Mutational analysis of a minibinder against a clostridial cupin protein

The target is a cupin domain-containing protein from Clostridia.

Target sequence: MELKTRFSTDTAHKAHQDTILASDVLPAGMKAPFDHAWGYLDAPGEMEYHKHNKEEVYFFFQGDGFVRIDGEEIPVTVGDVVRIPPDAMHTVVNRKHQKLLWAALWWPVTE

Starting minibinder sequence: GRKFKSAAALRRAREAAAKRRDQYRTALVQLRELRALDEAEGSELAKLKVRFYTVVIQISEARLAADEHFLRVNQ

Folding the sequences together gives this model.
């Protein structure tokens, strides 16, 4: 079983009402109680604005842009980590003709 | 702390915590291996992945500890 993966547009798929490209971050076969995905924008645009009752973090790997959370825009760049509170409306915004790449990790809120 | 209305509710909560505990233990082994591979590679992208895996590992360790504590105190 392959132990290491990387983001590639060749294997990515459209997600969030076709507003971004996404693919798995972690190798296949991991059995962890959290979900994960790469998110990618290569032109001006934004991910579908959405919410869920989950804990979530974004980690930025390439480019610069913004995370919008409940209407507030937070500038982001490589190496930034942003926490998305449960049930907060959120998205990622790219305002340049550039590659913007982030990893998302999300999991159920603690009961 | 949680309040449990019945023995059955407590049993279900313990089963869920035990399942998550086992999942976190397994995931942490693989996450640490992935981090070690990127530490050895040493490229700029690999350094970012090391930071990413460190965050994921820290979150996973904290959640594992919470499930272990729950199981210990609700035997």
């Amino acid at each position: 079983m392959e132990l290491k993966t990387r983001f590639s547009t060749d294997t990515a798929h459209k997600a969030h009402q076709d507003t971004i490209l996404a693919s798995d971050v972690l190798p296949a076969g991991m059995k962890a109680p959290f979900d994960h995905a790469w998110g990618y924008l290569d032109a001006p645009g934004e991910m579908e604005y959405h919410k869920h009752n989950k804990e979530e973090v974004y980690f930025f790997f390439q480019g610069d842009g913004f995370v919008r959370i409940d209407g507030e825009e937070i500038p982001v760049t490589v190496g930034d980590v942003v926490r998305i509170p449960p049930d907060a409306m959120h998205t990622v915004v790219n305002r340049k003709h550039q590659k913007l790449l982030w990893a998302a990790l999300w999991w159920p809120v603690t009961e | 702390g949680r309040k449990f209305k019945s023995a059955a509710a407590l049993r279900r909560a313990r089963e869920a915590a035990a399942k998550r505990r086992d999942q976190y233990r397994t995931a942490l082994v693989q996450l640490r291996e992935l981090r070690a591979l990127d530490e050895a590679e040493g490229s700029e992208l690999a350094k970012l992945k090391v930071r990413f895996y460190t965050v994921v590992i820290q979150i996973s360790e904290a959640r594992l500890a919470a499930d272990e504590h729950f199981l210990r105190v609700n035997q």

All structures and binding outcomes here are computed predictions, and none comes from an experiment.

The Q30L+D38Q variant shows reduced predicted binding to the target. Both mutations lie in the binder's first helix. Leucine keeps the contact Q30 makes with target M30, but neutral Q38 cannot replace the salt bridge from D38 to target K4, and binder E41 loses its bridge to that lysine too. The lost charge pairing is the likelier cause.

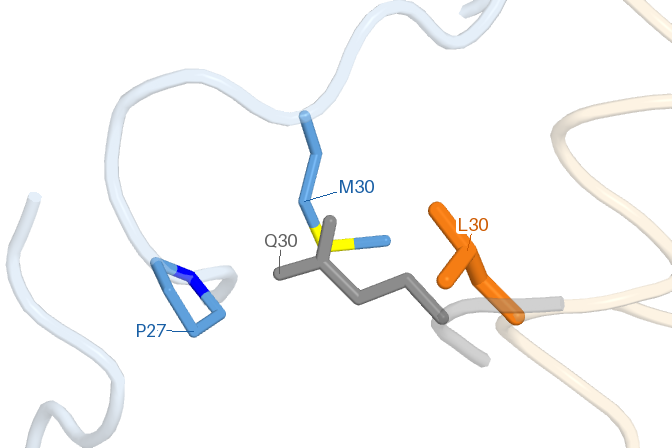
Q30L beside target P27 and M30, with the old side chain in gray, the new one in orange and target residues in blue. In every panel, a dashed line is a polar contact in that particular model; a bond that most other predictions lack is treated as absent in the text.

Predicted binding after K49R+R63K is weaker. In the starting design's second helix, K49 hydrogen-bonds to the backbone of target T5, while R63 lies against target W107 and hydrogen-bonds to T110 and the P108 backbone. Both swaps preserve charge but alter reach and hydrogen-bonding geometry. The variant cannot be placed reliably, so its contacts are unknown.

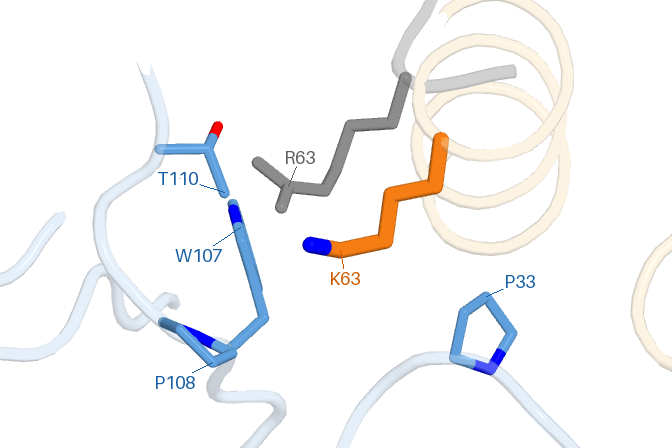
R63K with target P33, W107, P108 and T110.

The Y24K+K49I variant is expected to bind far less avidly than the best design so far, still the starting sequence. It gives up the aromatic ring resting on target P33 and the amine that reaches the target T5 backbone. Either change could matter, and no dependable model of the complex emerges.

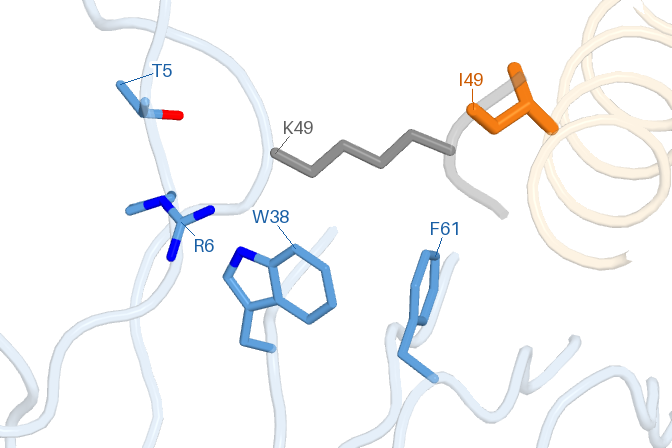
K49I with target T5, R6, W38 and F61.

The Q30M+R63K variant shows sharply reduced predicted binding. Binder Q30 originally touches target M30, and R63K again removes the guanidinium group near target P108 and T110. The binding mode is uncertain. A second setback involving K63 suggests that arginine offers more than charge, although neither variant isolates it.

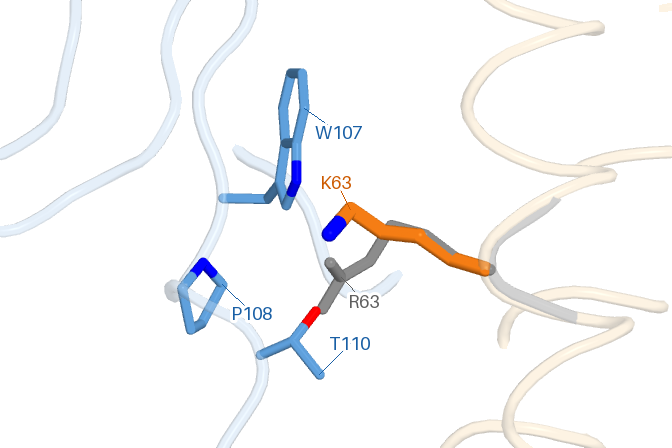
R63K with target W107, P108 and T110, the variant superimposed on the earlier design's pose.

Predicted binding after A27L+L48G is stronger. In the first helix, A27 touches only target A32, whereas the larger leucine spreads across M30, K31 and A32 of that loop. In the second, glycine gives up the packing of L48 on target F61 and V78, only grazing F61. Binder L34 and L37 also gain contact with target K4, while binder F52 leaves target F61. The added loop coverage plausibly outweighs the losses, and both mutations are carried forward.

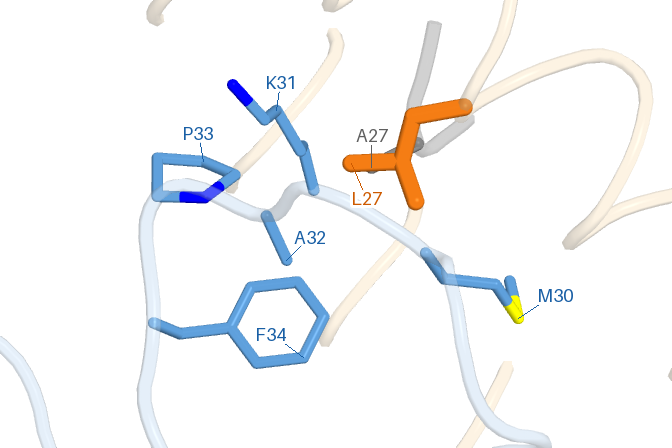
A27L along target residues M30 to F34.

The L37A+V55D variant is predicted to bind less avidly than the best design so far. Alanine in the first helix no longer reaches target K4. In the second helix, V55 touches target F59 and L105, and aspartate retains only F59. A carboxylate against these nonpolar strand residues is probably costly, since it sheds water without gaining a charged partner.

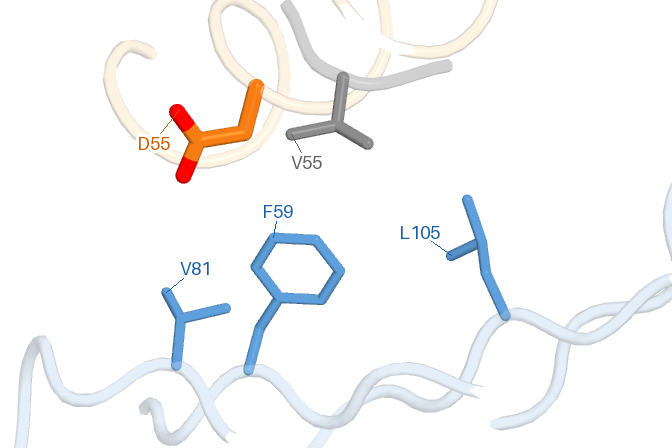
V55D with target F59, V81 and L105.

The L34I+K49R variant shows greatly reduced predicted binding. Binder L34 nestles among target L3, K4, P27 and M30, and K49 now lies along target W38 and F61 while bonding to the T5 backbone. Isoleucine's earlier branching or arginine's broader tip may fit poorly, but the modelled placement is too uncertain to tell.

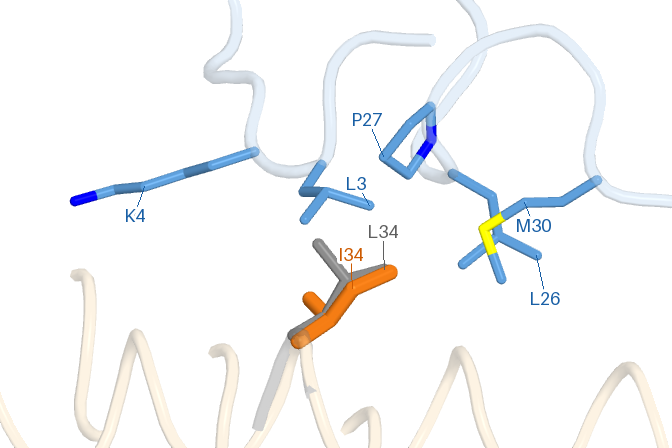
L34I with target L3, K4, L26, P27 and M30.

Predicted binding after Y24M+L31I is much weaker. The new first-helix side chains keep their partners, M24 on target P33 and I31 on target L26 and M30. Elsewhere, binder L27, L37 and R63 lose touch with target K31, K4 and P33, respectively. These changes do not clearly account for so large a drop.

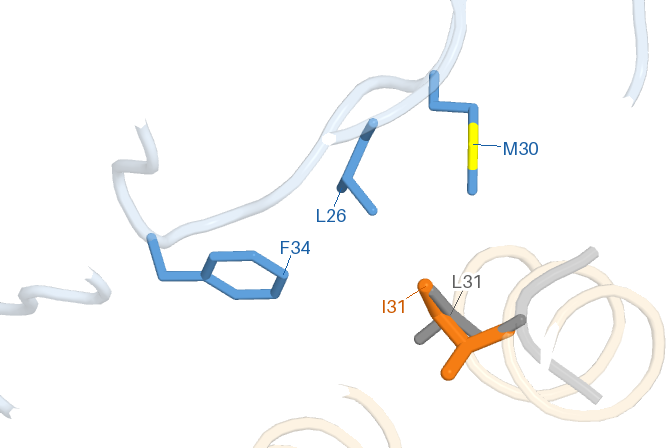
L31I with target L26, M30 and F34.

The Q30I+R51M+V56R variant is expected to bind far less avidly than the best design so far. Beforehand, binder Q30 contacts target M30, R51 brushes target F59 and G79, and V56 sits against target F34 and L105. No reliable complex results. Forcing a long, charged arginine into the hydrophobic site of V56 is a plausible cause.

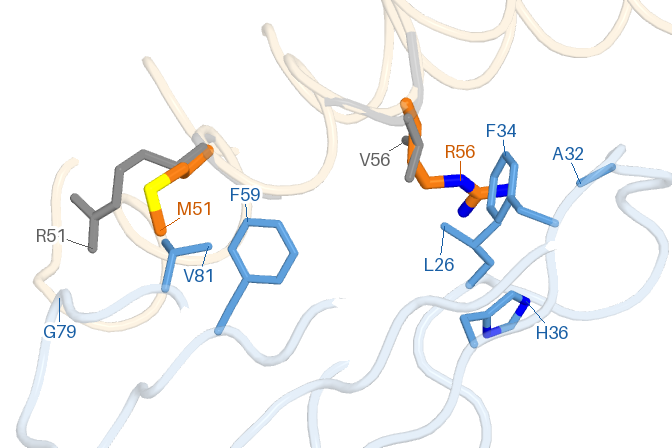
V56R and R51M with target residues including F34, F59 and G79, the variant superimposed on the earlier design's pose.

The R51M+S60Y variant shows strongly reduced predicted binding. Both second-helix residues make only light contact beforehand, R51 with target F59 and G79, and S60 with target P33 and F34. The variant's position on the target is unresolved. Light contact need not mean spare room, and tyrosine may crowd that loop, though losing arginine could also contribute.

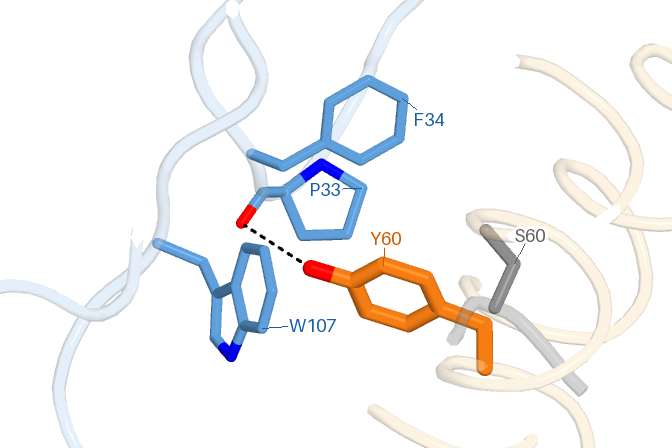
S60Y with target P33, F34 and W107.

Predicted binding after R51T+F52R is far weaker. Threonine shortens the side chain near target F59 and G79, and arginine replaces a ring seated among target V25, F59, A103 and L105. The model gives no trustworthy arrangement, but a charge in this nonpolar pocket is probably poorly tolerated.

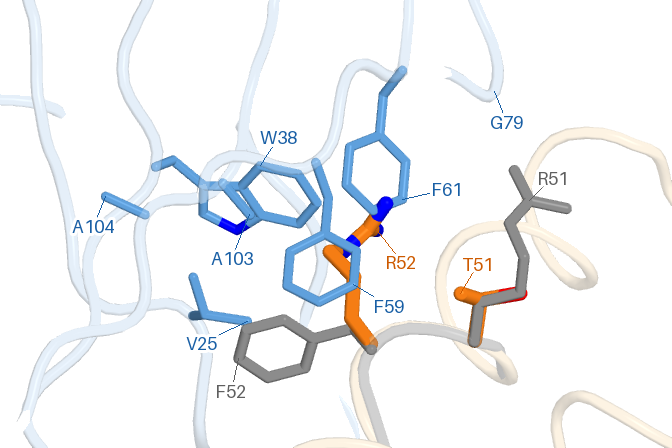
F52R and R51T with target residues including V25, F59, G79 and A103, the variant superimposed on the earlier design's pose.

The R20Y+E41D+G48R variant is predicted to bind much less avidly than the best design so far. Y20 gains contact with target P33, and R48 reaches target F61 and V78, hydrogen-bonding to the F61 backbone. The shorter D41, however, loses the salt bridge to target K4, and binder L34 also leaves that lysine. Weaker engagement of K4 may outweigh the additions.

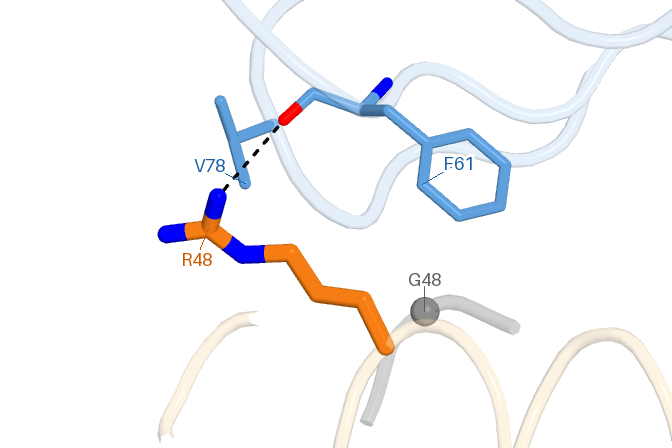
G48R with target F61 and V78.

The Q23E+D38E variant shows improved predicted binding. In the first helix, Q23 only skims target K31, whereas glutamate lies against it and forms a salt bridge. E38 preserves the bridge to target K4 with a longer side chain. Binder K19 comes near the like-charged target K31 and L37 leaves target K4, but better pairing with the target's lysines apparently compensates. Both mutations are carried forward.

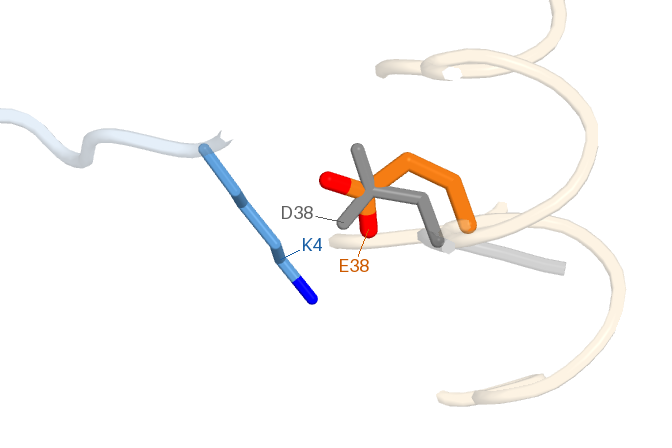
D38E with target K4.

Predicted binding after L27A+V56I is much weaker. I56 keeps the contacts of valine with target F34 and L105. Alanine at binder position 27 makes only glancing contact with target M30 and K31 and none with A32, and binder E23 loses its salt bridge to target K31. This supports the inference that leucine helps hold the first helix against the loop.

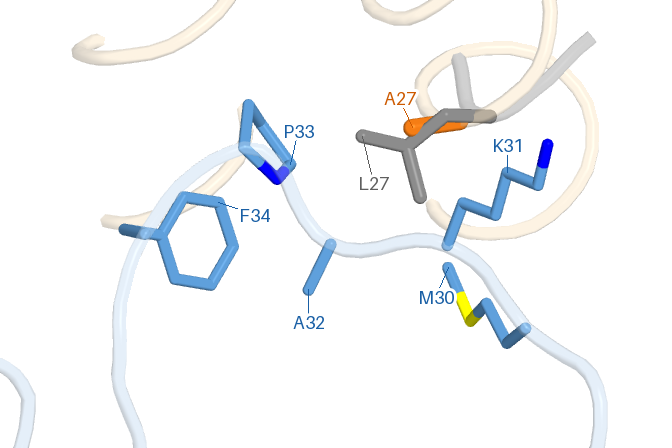
L27A along target residues M30 to F34.

The E33S+F52Y variant is expected to bind far less avidly than the best design so far. Binder E33 has no persistent target contact, whereas F52 fills the pocket of target V25, F59, A103 and L105. The variant has no well-defined placement. Burial of the tyrosine hydroxyl is the likelier problem, though serine could also destabilize the first helix.

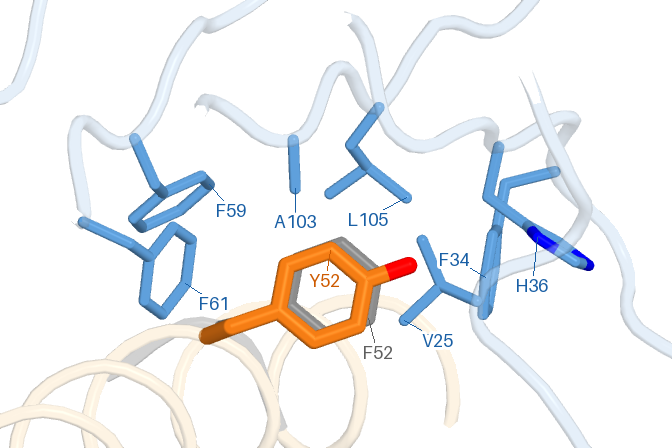
F52Y with target residues including V25, F59, A103 and L105.

The L27E+L34F variant shows greatly reduced predicted binding. One leucine covers target M30, K31 and A32, and the other touches target K4, P27 and M30. Glutamate offers less nonpolar surface despite the nearby lysine, and phenylalanine may be too bulky. Without a credible modelled complex, both explanations remain tentative.

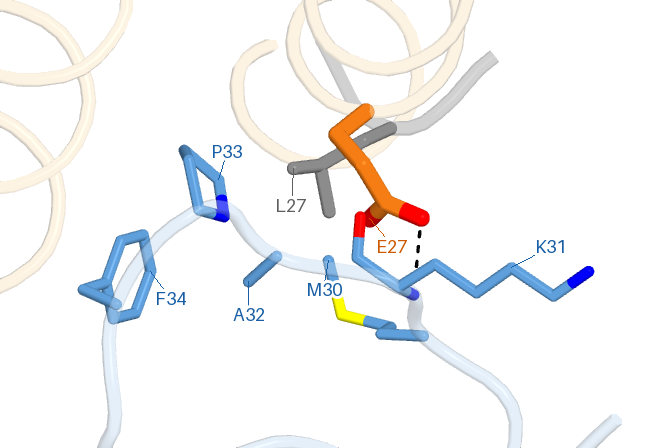
L27E along target residues M30 to F34.

Predicted binding after L27A+R63K is far weaker. The variant trims the side chain covering target M30 to A32 and replaces an arginine that, in the best design so far, rests on target P33. Its contacts cannot be assigned reliably, but the result agrees with the earlier losses involving each mutation.

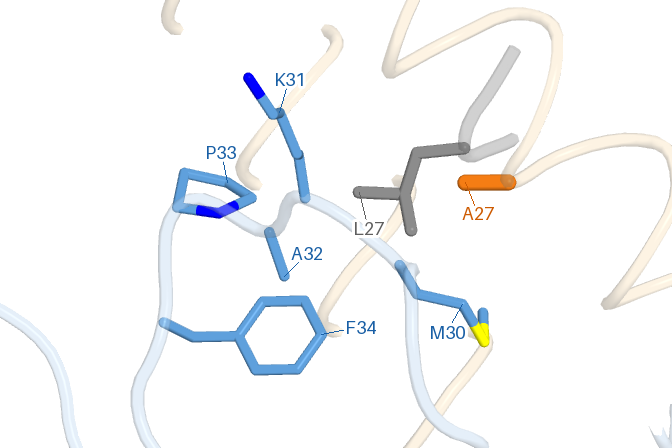
L27A along target residues M30 to F34, the variant superimposed on the earlier design's pose.

The L27F+Q30H+R51K variant is predicted to bind much less avidly than the best design so far. It introduces rings at two positions facing target M30 and shortens the basic residue beside target F59 and G79. No convincing binding mode is found. The rigid rings may fit the loop less well than leucine and glutamine.

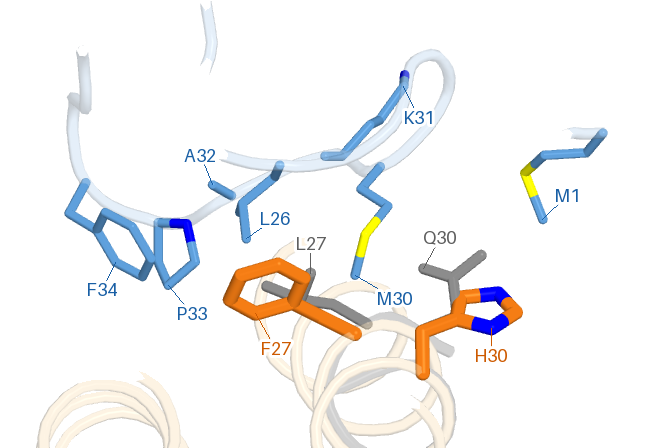
L27F and Q30H with target L26 and residues M30 to F34.

The G48L+K49F+H69R variant shows greatly improved predicted binding. All three mutations lie in the second helix. Leucine restores the packing on target F61 and V78 that glycine lacks. F49 gives up the lysine's hydrogen bond to the target T5 backbone, keeps contact with target W38 and F61, and adds R6. Position 69 has no lasting target contact with either side chain. Binder E38 now pairs with target R6, L27 reaches target F34, and E23 trades its salt bridge with target K31 for contact with P33. Fuller hydrophobic coverage around target F61 probably drives the gain, though no mutation is isolated. All three are kept.

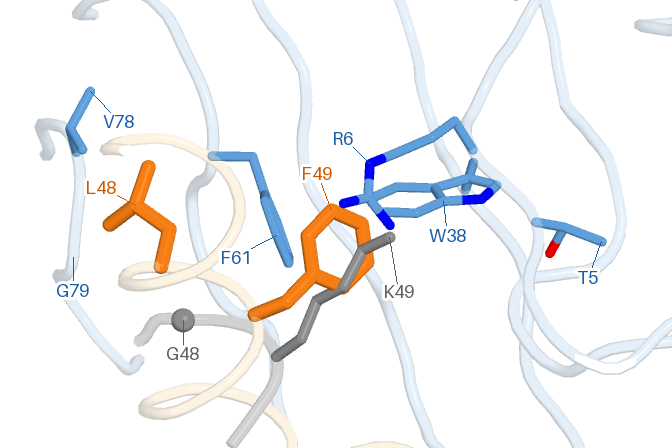
K49F and G48L with target T5, R6, W38, F61, V78 and G79.

This variant is the best design overall, with a confidently modelled interface and far stronger predicted binding than the start. It carries Q23E, A27L, D38E, K49F and H69R, with position 48 back at its original leucine.

Final sequence: GRKFKSAAALRRAREAAAKRRDEYRTLLVQLRELRALEEAEGSELAKLFVRFYTVVIQISEARLAADERFLRVNQ

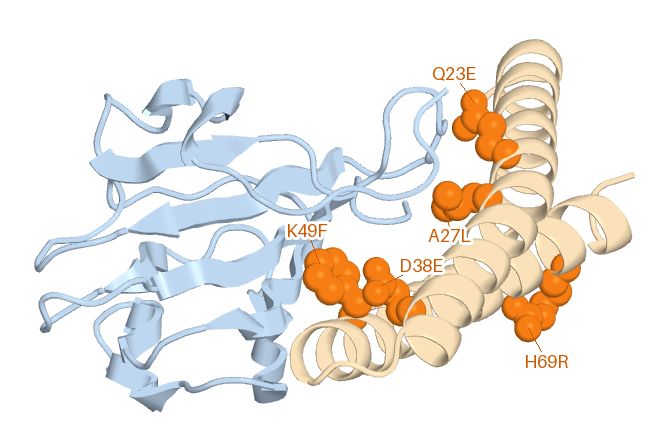
The final complex, with the target in pale blue, the binder in pale orange and side chains that differ from the start as orange spheres.

The predictions favor a binder whose second helix lays hydrophobic side chains across the target's strands. Binder L48 covers target F61 and V78, F49 meets target W38 and F61, and F52 fills the pocket of target V25, F59, F61 and A103. Binder V56 and I59 extend this surface to target F34, L105 and W107. Arginines are favored at its edges, with R51 bonding to the target G79 backbone and R63 engaging target W107 and T110.

On the first helix, the predictions favor Y24 against target P33 and F34, leucine at 27 against target A32 and F34, and leucine at 34 against target K4, P27 and M30. Acidic residues with enough reach, E38 and E41, complement target K4 and R6.

The models argue against charge at binder positions 52, 55 and 56, a hydroxyl at 52, a large ring at 60, lysine at 63, and alanine, glutamate or phenylalanine in place of L27. They also disfavor neutralizing position 38 or shortening E41. Because every variant combines mutations, each of these preferences is an inference.